# A nanobody against a glutaredoxin family protein

An isoleucine projects from a helix of this target, a glutaredoxin family protein from the Cyanobacteriota/Melainabacteria group. It lies beside a phenylalanine and between two arginines, so the site offers both greasy surface and positive charge.

Target sequence: MNCFSVFEKLWQRLKPQVESSRFAGFDLTKQPDELVLYKFDRCIFCQRVMGFIRQHQLPVSYRDVQETPAYRQELFQLTGRTQVPCLVIDGQPMLESADIVAYLRHIYVSADKPTHAS

Starting nanobody: EVQLLESGGGLVQPGGSLRLSCAASGRTSSLILMGWFRQAPGKGREFVATITTEDDFTYYGDSVKGRFTISRDNSKNTAYLQMNSLRAEDTAVYYCAAGNPETYDSEDEKSYEYWGQGTQVTVSS

Co-folded model of the target and the binder:
Amino acid sequence: MNCFSVFEKLWQRLKPQVESSRFAGFDLTKQPDELVLYKFDRCIFCQRVMGFIRQHQLPVSYRDVQETPAYRQELFQLTGRTQVPCLVIDGQPMLESADIVAYLRHIYVSADKPTHAS
Amino acid sequence: EVQLLESGGGLVQPGGSLRLSCAASGRTSSLILMGWFRQAPGKGREFVATITTEDDFTYYGDSVKGRFTISRDNSKNTAYLQMNSLRAEDTAVYYCAAGNPETYDSEDEKSYEYWGQGTQVTVSS
Repeated sequence: MNCFSVFEKLWQRLKPQVESSRFAGFDLTKQPDELVLYKFDRCIFCQRVMGFIRQHQLPVSYRDVQETPAYRQELFQLTGRTQVPCLVIDGQPMLESADIVAYLRHIYVSADKPTHAS
Repeated sequence: EVQLLESGGGLVQPGGSLRLSCAASGRTSSLILMGWFRQAPGKGREFVATITTEDDFTYYGDSVKGRFTISRDNSKNTAYLQMNSLRAEDTAVYYCAAGNPETYDSEDEKSYEYWGQGTQVTVSS
């Protein structure tokens, strides 16, 4: 393994620690009761999130803001913006596709605790 | 500013393949998307494919999905479009596009701030 590979491994270790600070206000200790993704299909950042959801068969309900304009108004009421993707986690909105994937990975894919085998 | 330079266009027979390149220069660190559009004679510009610059996530238009592959070489700030199983209806001027989108519709031209001059692809026997 060369220095480049070491840098890549270090970067991946840093992502979970950055995730904890980027998720201030979200409960990372348990699975949420309700997950709703505001999205539309032609958005590549939405496709990134939906691809992750599909790959891991995650329990996320979709609200398409192009097919149903009322969902765009809901999104604006929740966030003050029309930005998608937005994951609503027990009523609390999270924007930015990278943060959304990192949150979902933490809760549903990396559920094994680092200090103890699950 | 960012400049985009396409290359690789040409004449090819139906069923053939062609690889387009788009080299980005200038202040490329601000780019989040690089993609391809095409414009056939008498038609508006049509979305072809786009790729994210951070992690190479790809998204394709329905008409090219399964036949075209977009990729990047990060060390060269260059995006590629591998076009296989070419058809007469793929004949168009192909434009490289790039930007930091303010809209989230990846197929909308308004999501791309920078554009190349285009390269002609002609599929004919």

Numbering is sequential along each chain, without any antibody scheme. All structures and binding effects described here were computed, and none was measured.

In the starting model, that isoleucine, target I44, was surrounded by binder L33 from CDR1, T52, F57 and Y59 from CDR2, and S106 from CDR3. Binder I32 rested against target F45, and binder Y104 against target F40. Binder D105 and E107 formed salt bridges with target R42, and binder D55 with target R48. Each mutant was made from, and compared with, the best design so far, called the working design.

## P101R + T103I

The CDR3 edits P101R + T103I were predicted to improve binding. Position 101 only grazed target F45, whether proline or arginine. I103, however, settled against that ring, whereas threonine had made no steady contact. Elsewhere, binder T50 reached target I44, binder E102 reached target F45 and came near the like-charged E96, and binder Y104 left target Q83. Better burial of F45 may explain the gain, although neither edit was tested alone. This mutant became the working design.

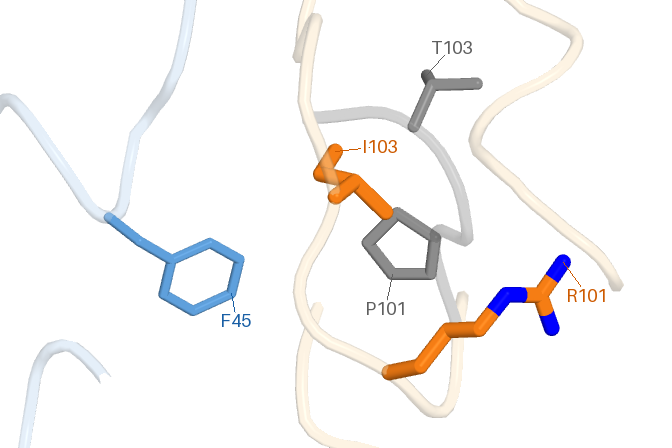
P101R and T103I near target F45, with old side chains in gray, new ones in orange and target residues in blue. Throughout, dashed lines are the polar contacts of just the one model drawn; only those that persist from model to model count as bonds in the text.

## F57N

F57N, in CDR2, was expected to reduce affinity. The phenylalanine had lain across target I44, Q47 and R48. Asparagine kept the R48 contact and hydrogen-bonded to the I44 backbone, but no longer packed against I44 or Q47. The new bond probably could not repay the loss of nonpolar cover, and F57 stayed.

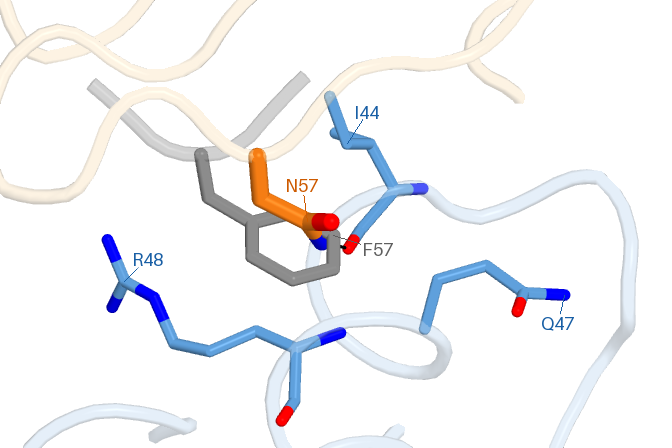
F57N beside target I44, Q47 and R48.

## T52S + F57L + D105Y

Together, T52S + F57L + D105Y were predicted to impair binding severely. In the working design, CDR2 residues T52 and F57 both touched target I44, while D105 in CDR3 lay against target F40 and paired with R42. The mutant could not be placed reliably, so its contacts were unknown. Losing the acid while shrinking two side chains around I44 could account for the result, and all three edits were dropped.

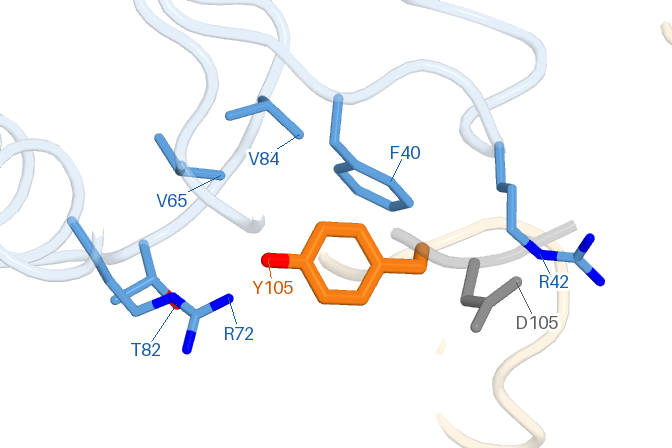
D105Y with target F40, R42, V65, R72, T82 and V84.

## F57I

With F57I, predicted binding was essentially unchanged. Isoleucine still covered target I44 and R48, though it missed Q47, and binder Y104 lost a hydrogen bond to target Q66. Set beside F57N, this suggested that position 57 needed hydrophobic bulk more than an aromatic ring. The working design kept F57.

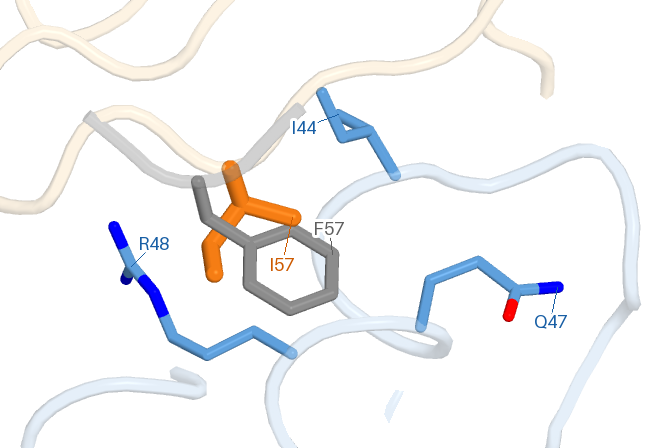
F57I next to target I44, Q47 and R48.

## D55Q + S106G

A large drop in affinity was expected for D55Q + S106G. D55, in CDR2, had formed a salt bridge with target R48. S106, in CDR3, had bonded backbone to backbone with target R42 and also hydrogen-bonded to the main chain of R42 and I44. No dependable complex emerged for the mutant. Glutamine lacks the charge, and glycine lacks the hydroxyl and loosens a loop, so either edit might have been responsible. Neither was kept.

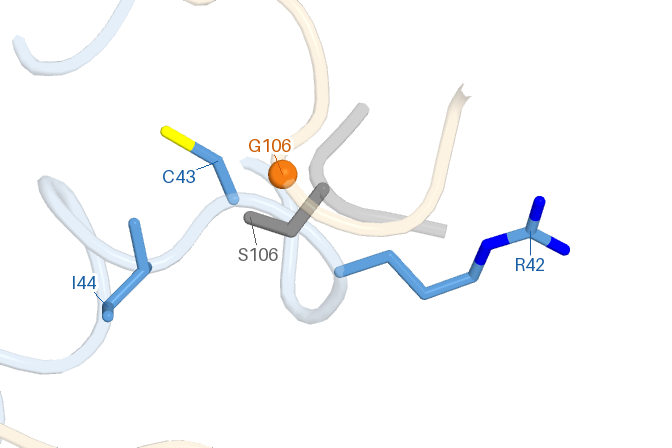
S106G near target R42, C43 and I44, with the mutant laid onto the earlier design's pose.

## I51D + Y104I

I51D + Y104I was predicted to diminish binding sharply. Position 51, in CDR2, only brushed target I44 before and after. Y104 had nestled among target F40, V65 and V84 and hydrogen-bonded to Q66, but isoleucine reached only F40 and V84. A salt bridge from binder E54 to target R48 also disappeared. The shorter side chain may have underfilled its patch, or the aspartate may have unsettled CDR2, since position 51 usually faces the nanobody's core. Both edits were discarded.

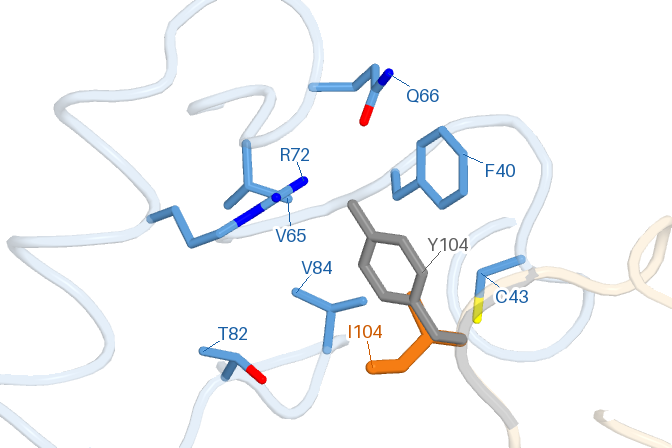
Y104I among target residues including F40, V65, Q66 and V84.

## Y59L

On its own, Y59L in CDR2 was predicted to impair binding greatly. Tyrosine had spanned target R42, I44 and Q47, whereas leucine touched only I44. The bond from binder Y104 to target Q66 was lost too, but that had happened with F57I at no evident cost. The likelier cause was losing the long, flat side chain that reached both polar neighbours of I44. Y59 remained.

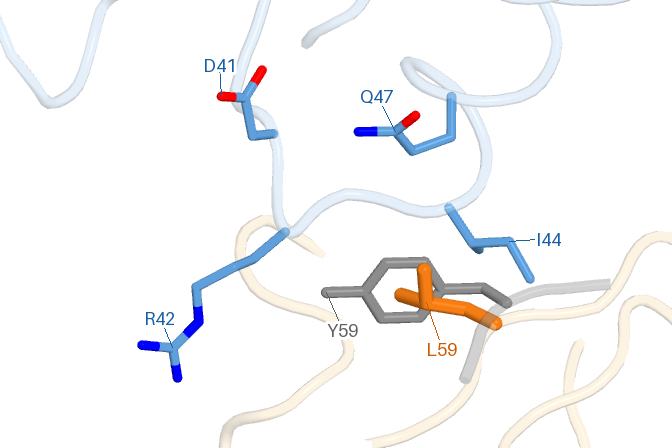
Y59L with target D41, R42, I44 and Q47.

## D105F + S106V

The adjacent CDR3 edits D105F + S106V were expected to reduce affinity steeply. D105 had paired with target R42, and S106 had hydrogen-bonded to the target backbone at R42 and I44. The mutant's position on the target was uncertain. Two nonpolar side chains plausibly suited this charged, hydrogen-bonding spot poorly, though their separate effects were unknown. The working design stood.

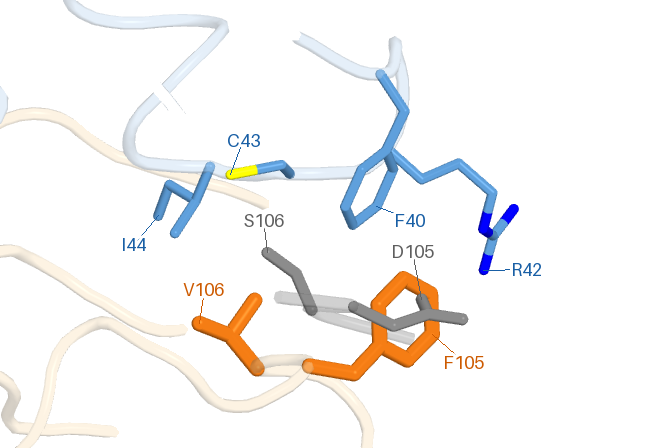
D105F and S106V near target F40, R42, C43 and I44.

## T50Y

For T50Y, in CDR2, the prediction was greatly diminished binding. The small threonine had sat against target I44, and with tyrosine there the modelling found no trustworthy arrangement. Because this was a lone edit, crowding was a reasonable inference: several binder side chains already enclosed I44, leaving little room for a ring. T50 was retained.

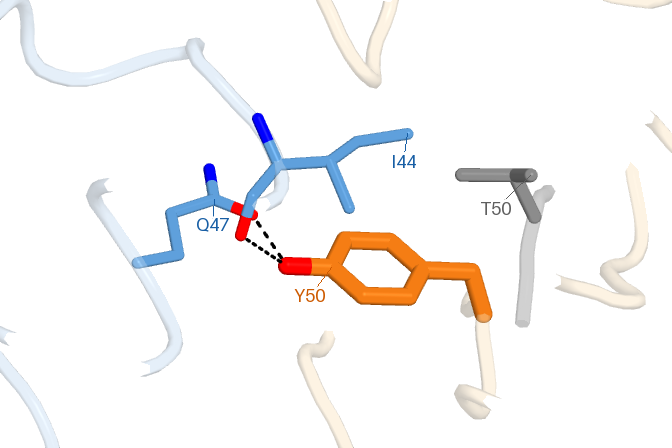
T50Y beside target I44 and Q47.

## F57L + Y104R

F57L + Y104R was predicted to impair binding substantially. Leucine preserved the phenylalanine's contacts with target I44, Q47 and R48. Arginine gave up the tyrosine's contacts with target F40, V65, V84 and Q66, and merely skimmed C43. Binder T50 also parted from target I44, and binder E54 from target R48. The contacts pointed toward a charge being ill suited to the mostly nonpolar patch around position 104, but the pair did not isolate that edit. Neither was carried forward.

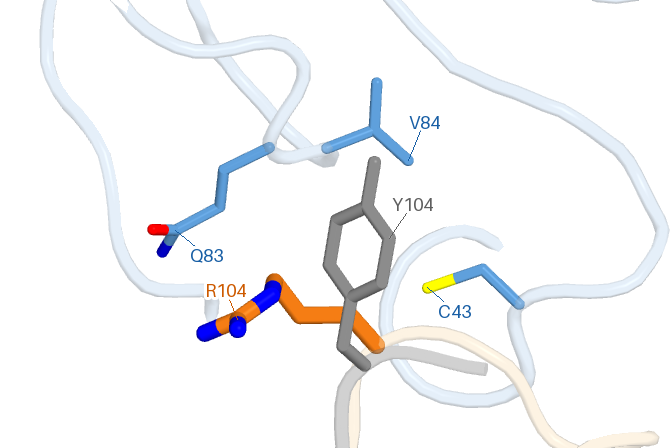
Y104R near target C43, Q83 and V84, with the old binder laid onto the new pose.

## F57M + R101H + D105K

Affinity was expected to fall markedly with F57M + R101H + D105K. Beforehand, binder F57 had covered target I44, Q47 and R48, binder R101 had grazed target F45, and binder D105 had paired with target R42. The mutant gave no credible pose. Lysine would put a positive charge beside R42, a plausible source of repulsion, although the other edits could have contributed. All three were set aside.

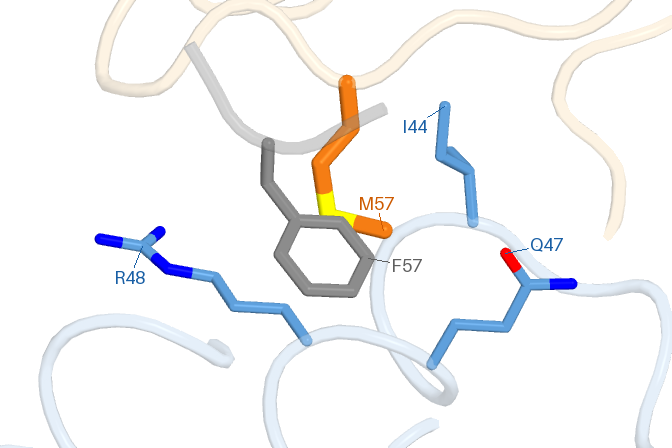
F57M with target I44, Q47 and R48.

## S111E

S111E, in CDR3, was predicted to boost binding. Neither serine nor glutamate made a steady contact with the target, so the contacts did not explain the gain. An effect on loop shape or a distant attraction to the target's arginines was conceivable. E111 joined the working design.

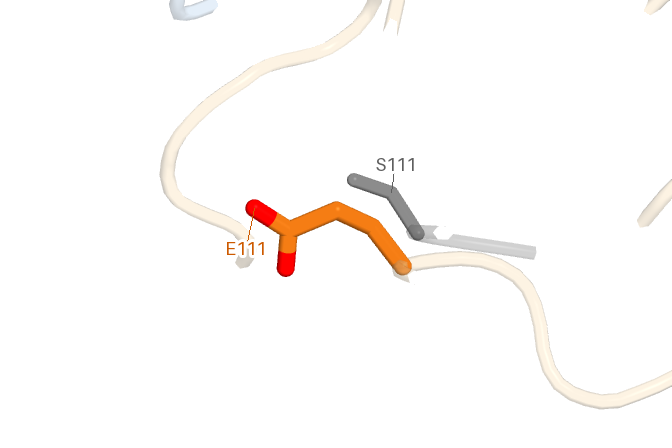
S111E, with no target residue close enough to be drawn.

## I32V

I32V, in CDR1, left expected affinity about where it was. Isoleucine had rested against target F45, while valine, one carbon smaller, only just reached it. This contact apparently contributed little, perhaps because other binder residues also covered the ring. The working design kept I32.

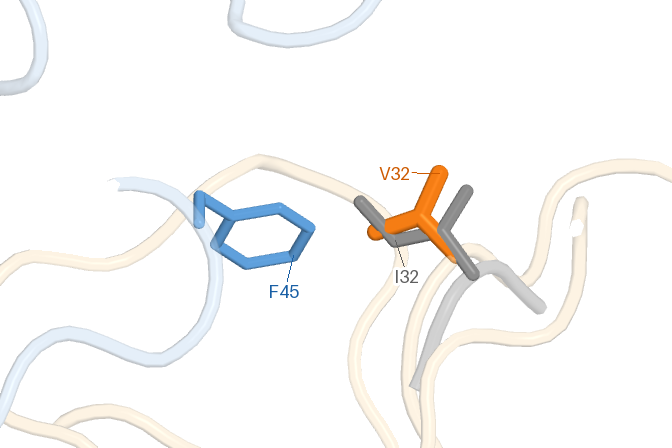
I32V beside target F45.

## I32M + E102G + S106Y

The combination I32M + E102G + S106Y was predicted to diminish binding drastically. Binder I32 had touched target F45. Binder E102 had lain along target F45, E96 and S97, hydrogen-bonding to S97 and its backbone despite the nearby negative charge. The mutant could not be positioned with confidence. Glycine would remove the E102 side-chain contacts, and tyrosine might not fit where S106 met the target backbone. None of the edits was adopted.

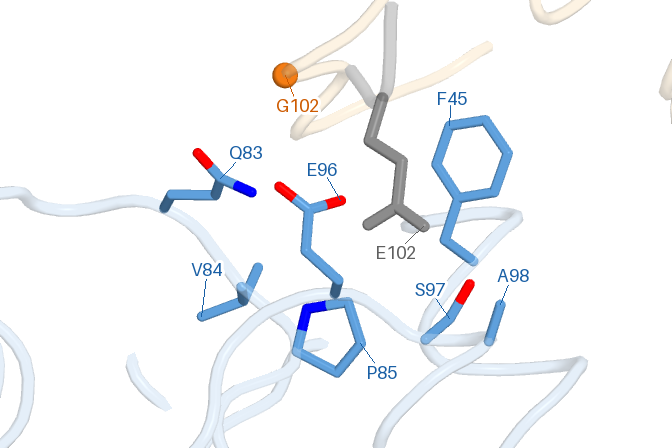
E102G with target residues including F45, E96, S97 and A98.

## Y104F

Y104F, in CDR3, made no appreciable difference to predicted binding. Phenylalanine kept the contacts with target F40, V65 and V84, but lacked the hydrogen bonds that tyrosine then made to target Q66 and R72. The ring therefore seemed to matter more than its hydroxyl, consistent with the poor showing of the mutants carrying Y104I or Y104R. Y104 stayed in place.

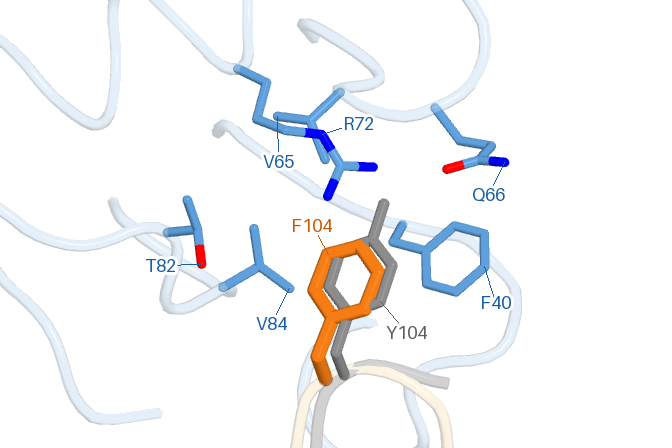
Y104F among target F40, V65, Q66, R72, T82 and V84.

## E54L + Y59F + S106K

E54L + Y59F + S106K was expected to reduce affinity dramatically. In CDR2, E54 had paired with target R48, and Y59 had spanned target R42, I44 and Q47. No reliable complex was obtained for the mutant. Removing an acid and replacing the backbone-binding S106 with a long cation probably suited an arginine-flanked site badly. The effect of losing the Y59 hydroxyl could not be separated, and the working design was unchanged.

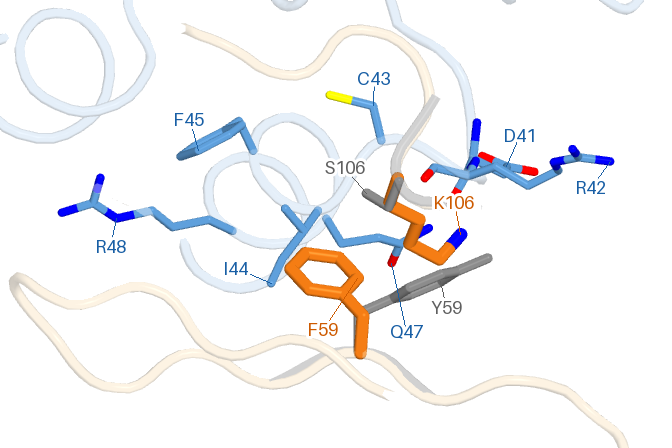
Y59F and S106K near target residues including R42, I44, Q47 and R48, with the mutant laid onto the earlier design's pose.

## T52I + D56S + G99A

T52I + D56S + G99A was expected to enhance affinity. In CDR2, I52 kept the threonine's contacts with target I44 and F45 and extended to R48. Position 56 in CDR2 and position 99 in CDR3 made no steady target contact before or after, and binder I103 slipped off target F45. A larger nonpolar side chain against the helix was a plausible explanation, though indirect effects of the other edits remained possible. This mutant became the working design.

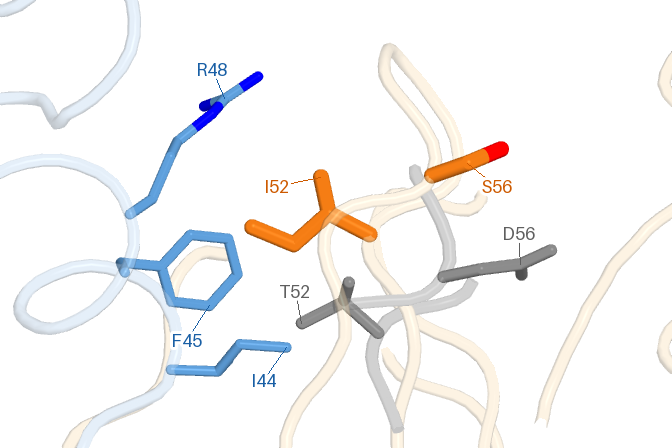
T52I and D56S with target I44, F45 and R48.

## The resulting design

The best design overall carried T52I + D56S + G99A + P101R + T103I + S111E. It was predicted to bind far better than the starting nanobody, with a confidently modelled interface.

Final nanobody: EVQLLESGGGLVQPGGSLRLSCAASGRTSSLILMGWFRQAPGKGREFVATIITEDSFTYYGDSVKGRFTISRDNSKNTAYLQMNSLRAEDTAVYYCAAANREIYDSEDEKEYEYWGQGTQVTVSS

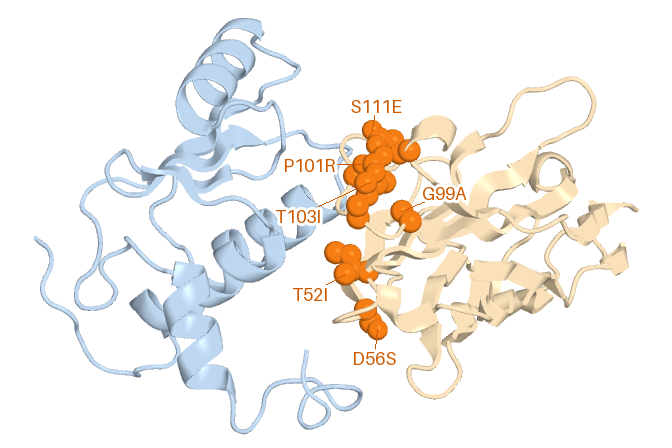
The whole final complex, with the target in pale blue, the binder in pale orange and side chains that differ from the start as orange spheres.

## What this target wants

The predictions favored a snug, largely nonpolar collar around target I44 and F45. On the binder, that meant a small residue at 50, a hydrophobic one at 57 (phenylalanine or isoleucine), and tyrosine over leucine at 59. Isoleucine at 52 belonged to a favorable set of edits, while position 32 tolerated valine. Against target F40, V65 and V84, the models favored an aromatic ring at binder 104, with the hydroxyl optional.

Around this core, the best design placed binder E54 and D55 at target R48, D105 and E107 at target R42, E102 at target S97, and the small, polar S106 against the target backbone. Every mutant that altered 105 or 106 was predicted to bind far worse, though always with other edits present. Glutamate at 111 was favored without any steady contact.

The predictions argued against a bulky ring at binder 50, a small polar residue at 57 and a shortened side chain at 59. More tentatively, they also disfavored removing the acids that faced the target's arginines, or putting positive charge at binder 104 to 106.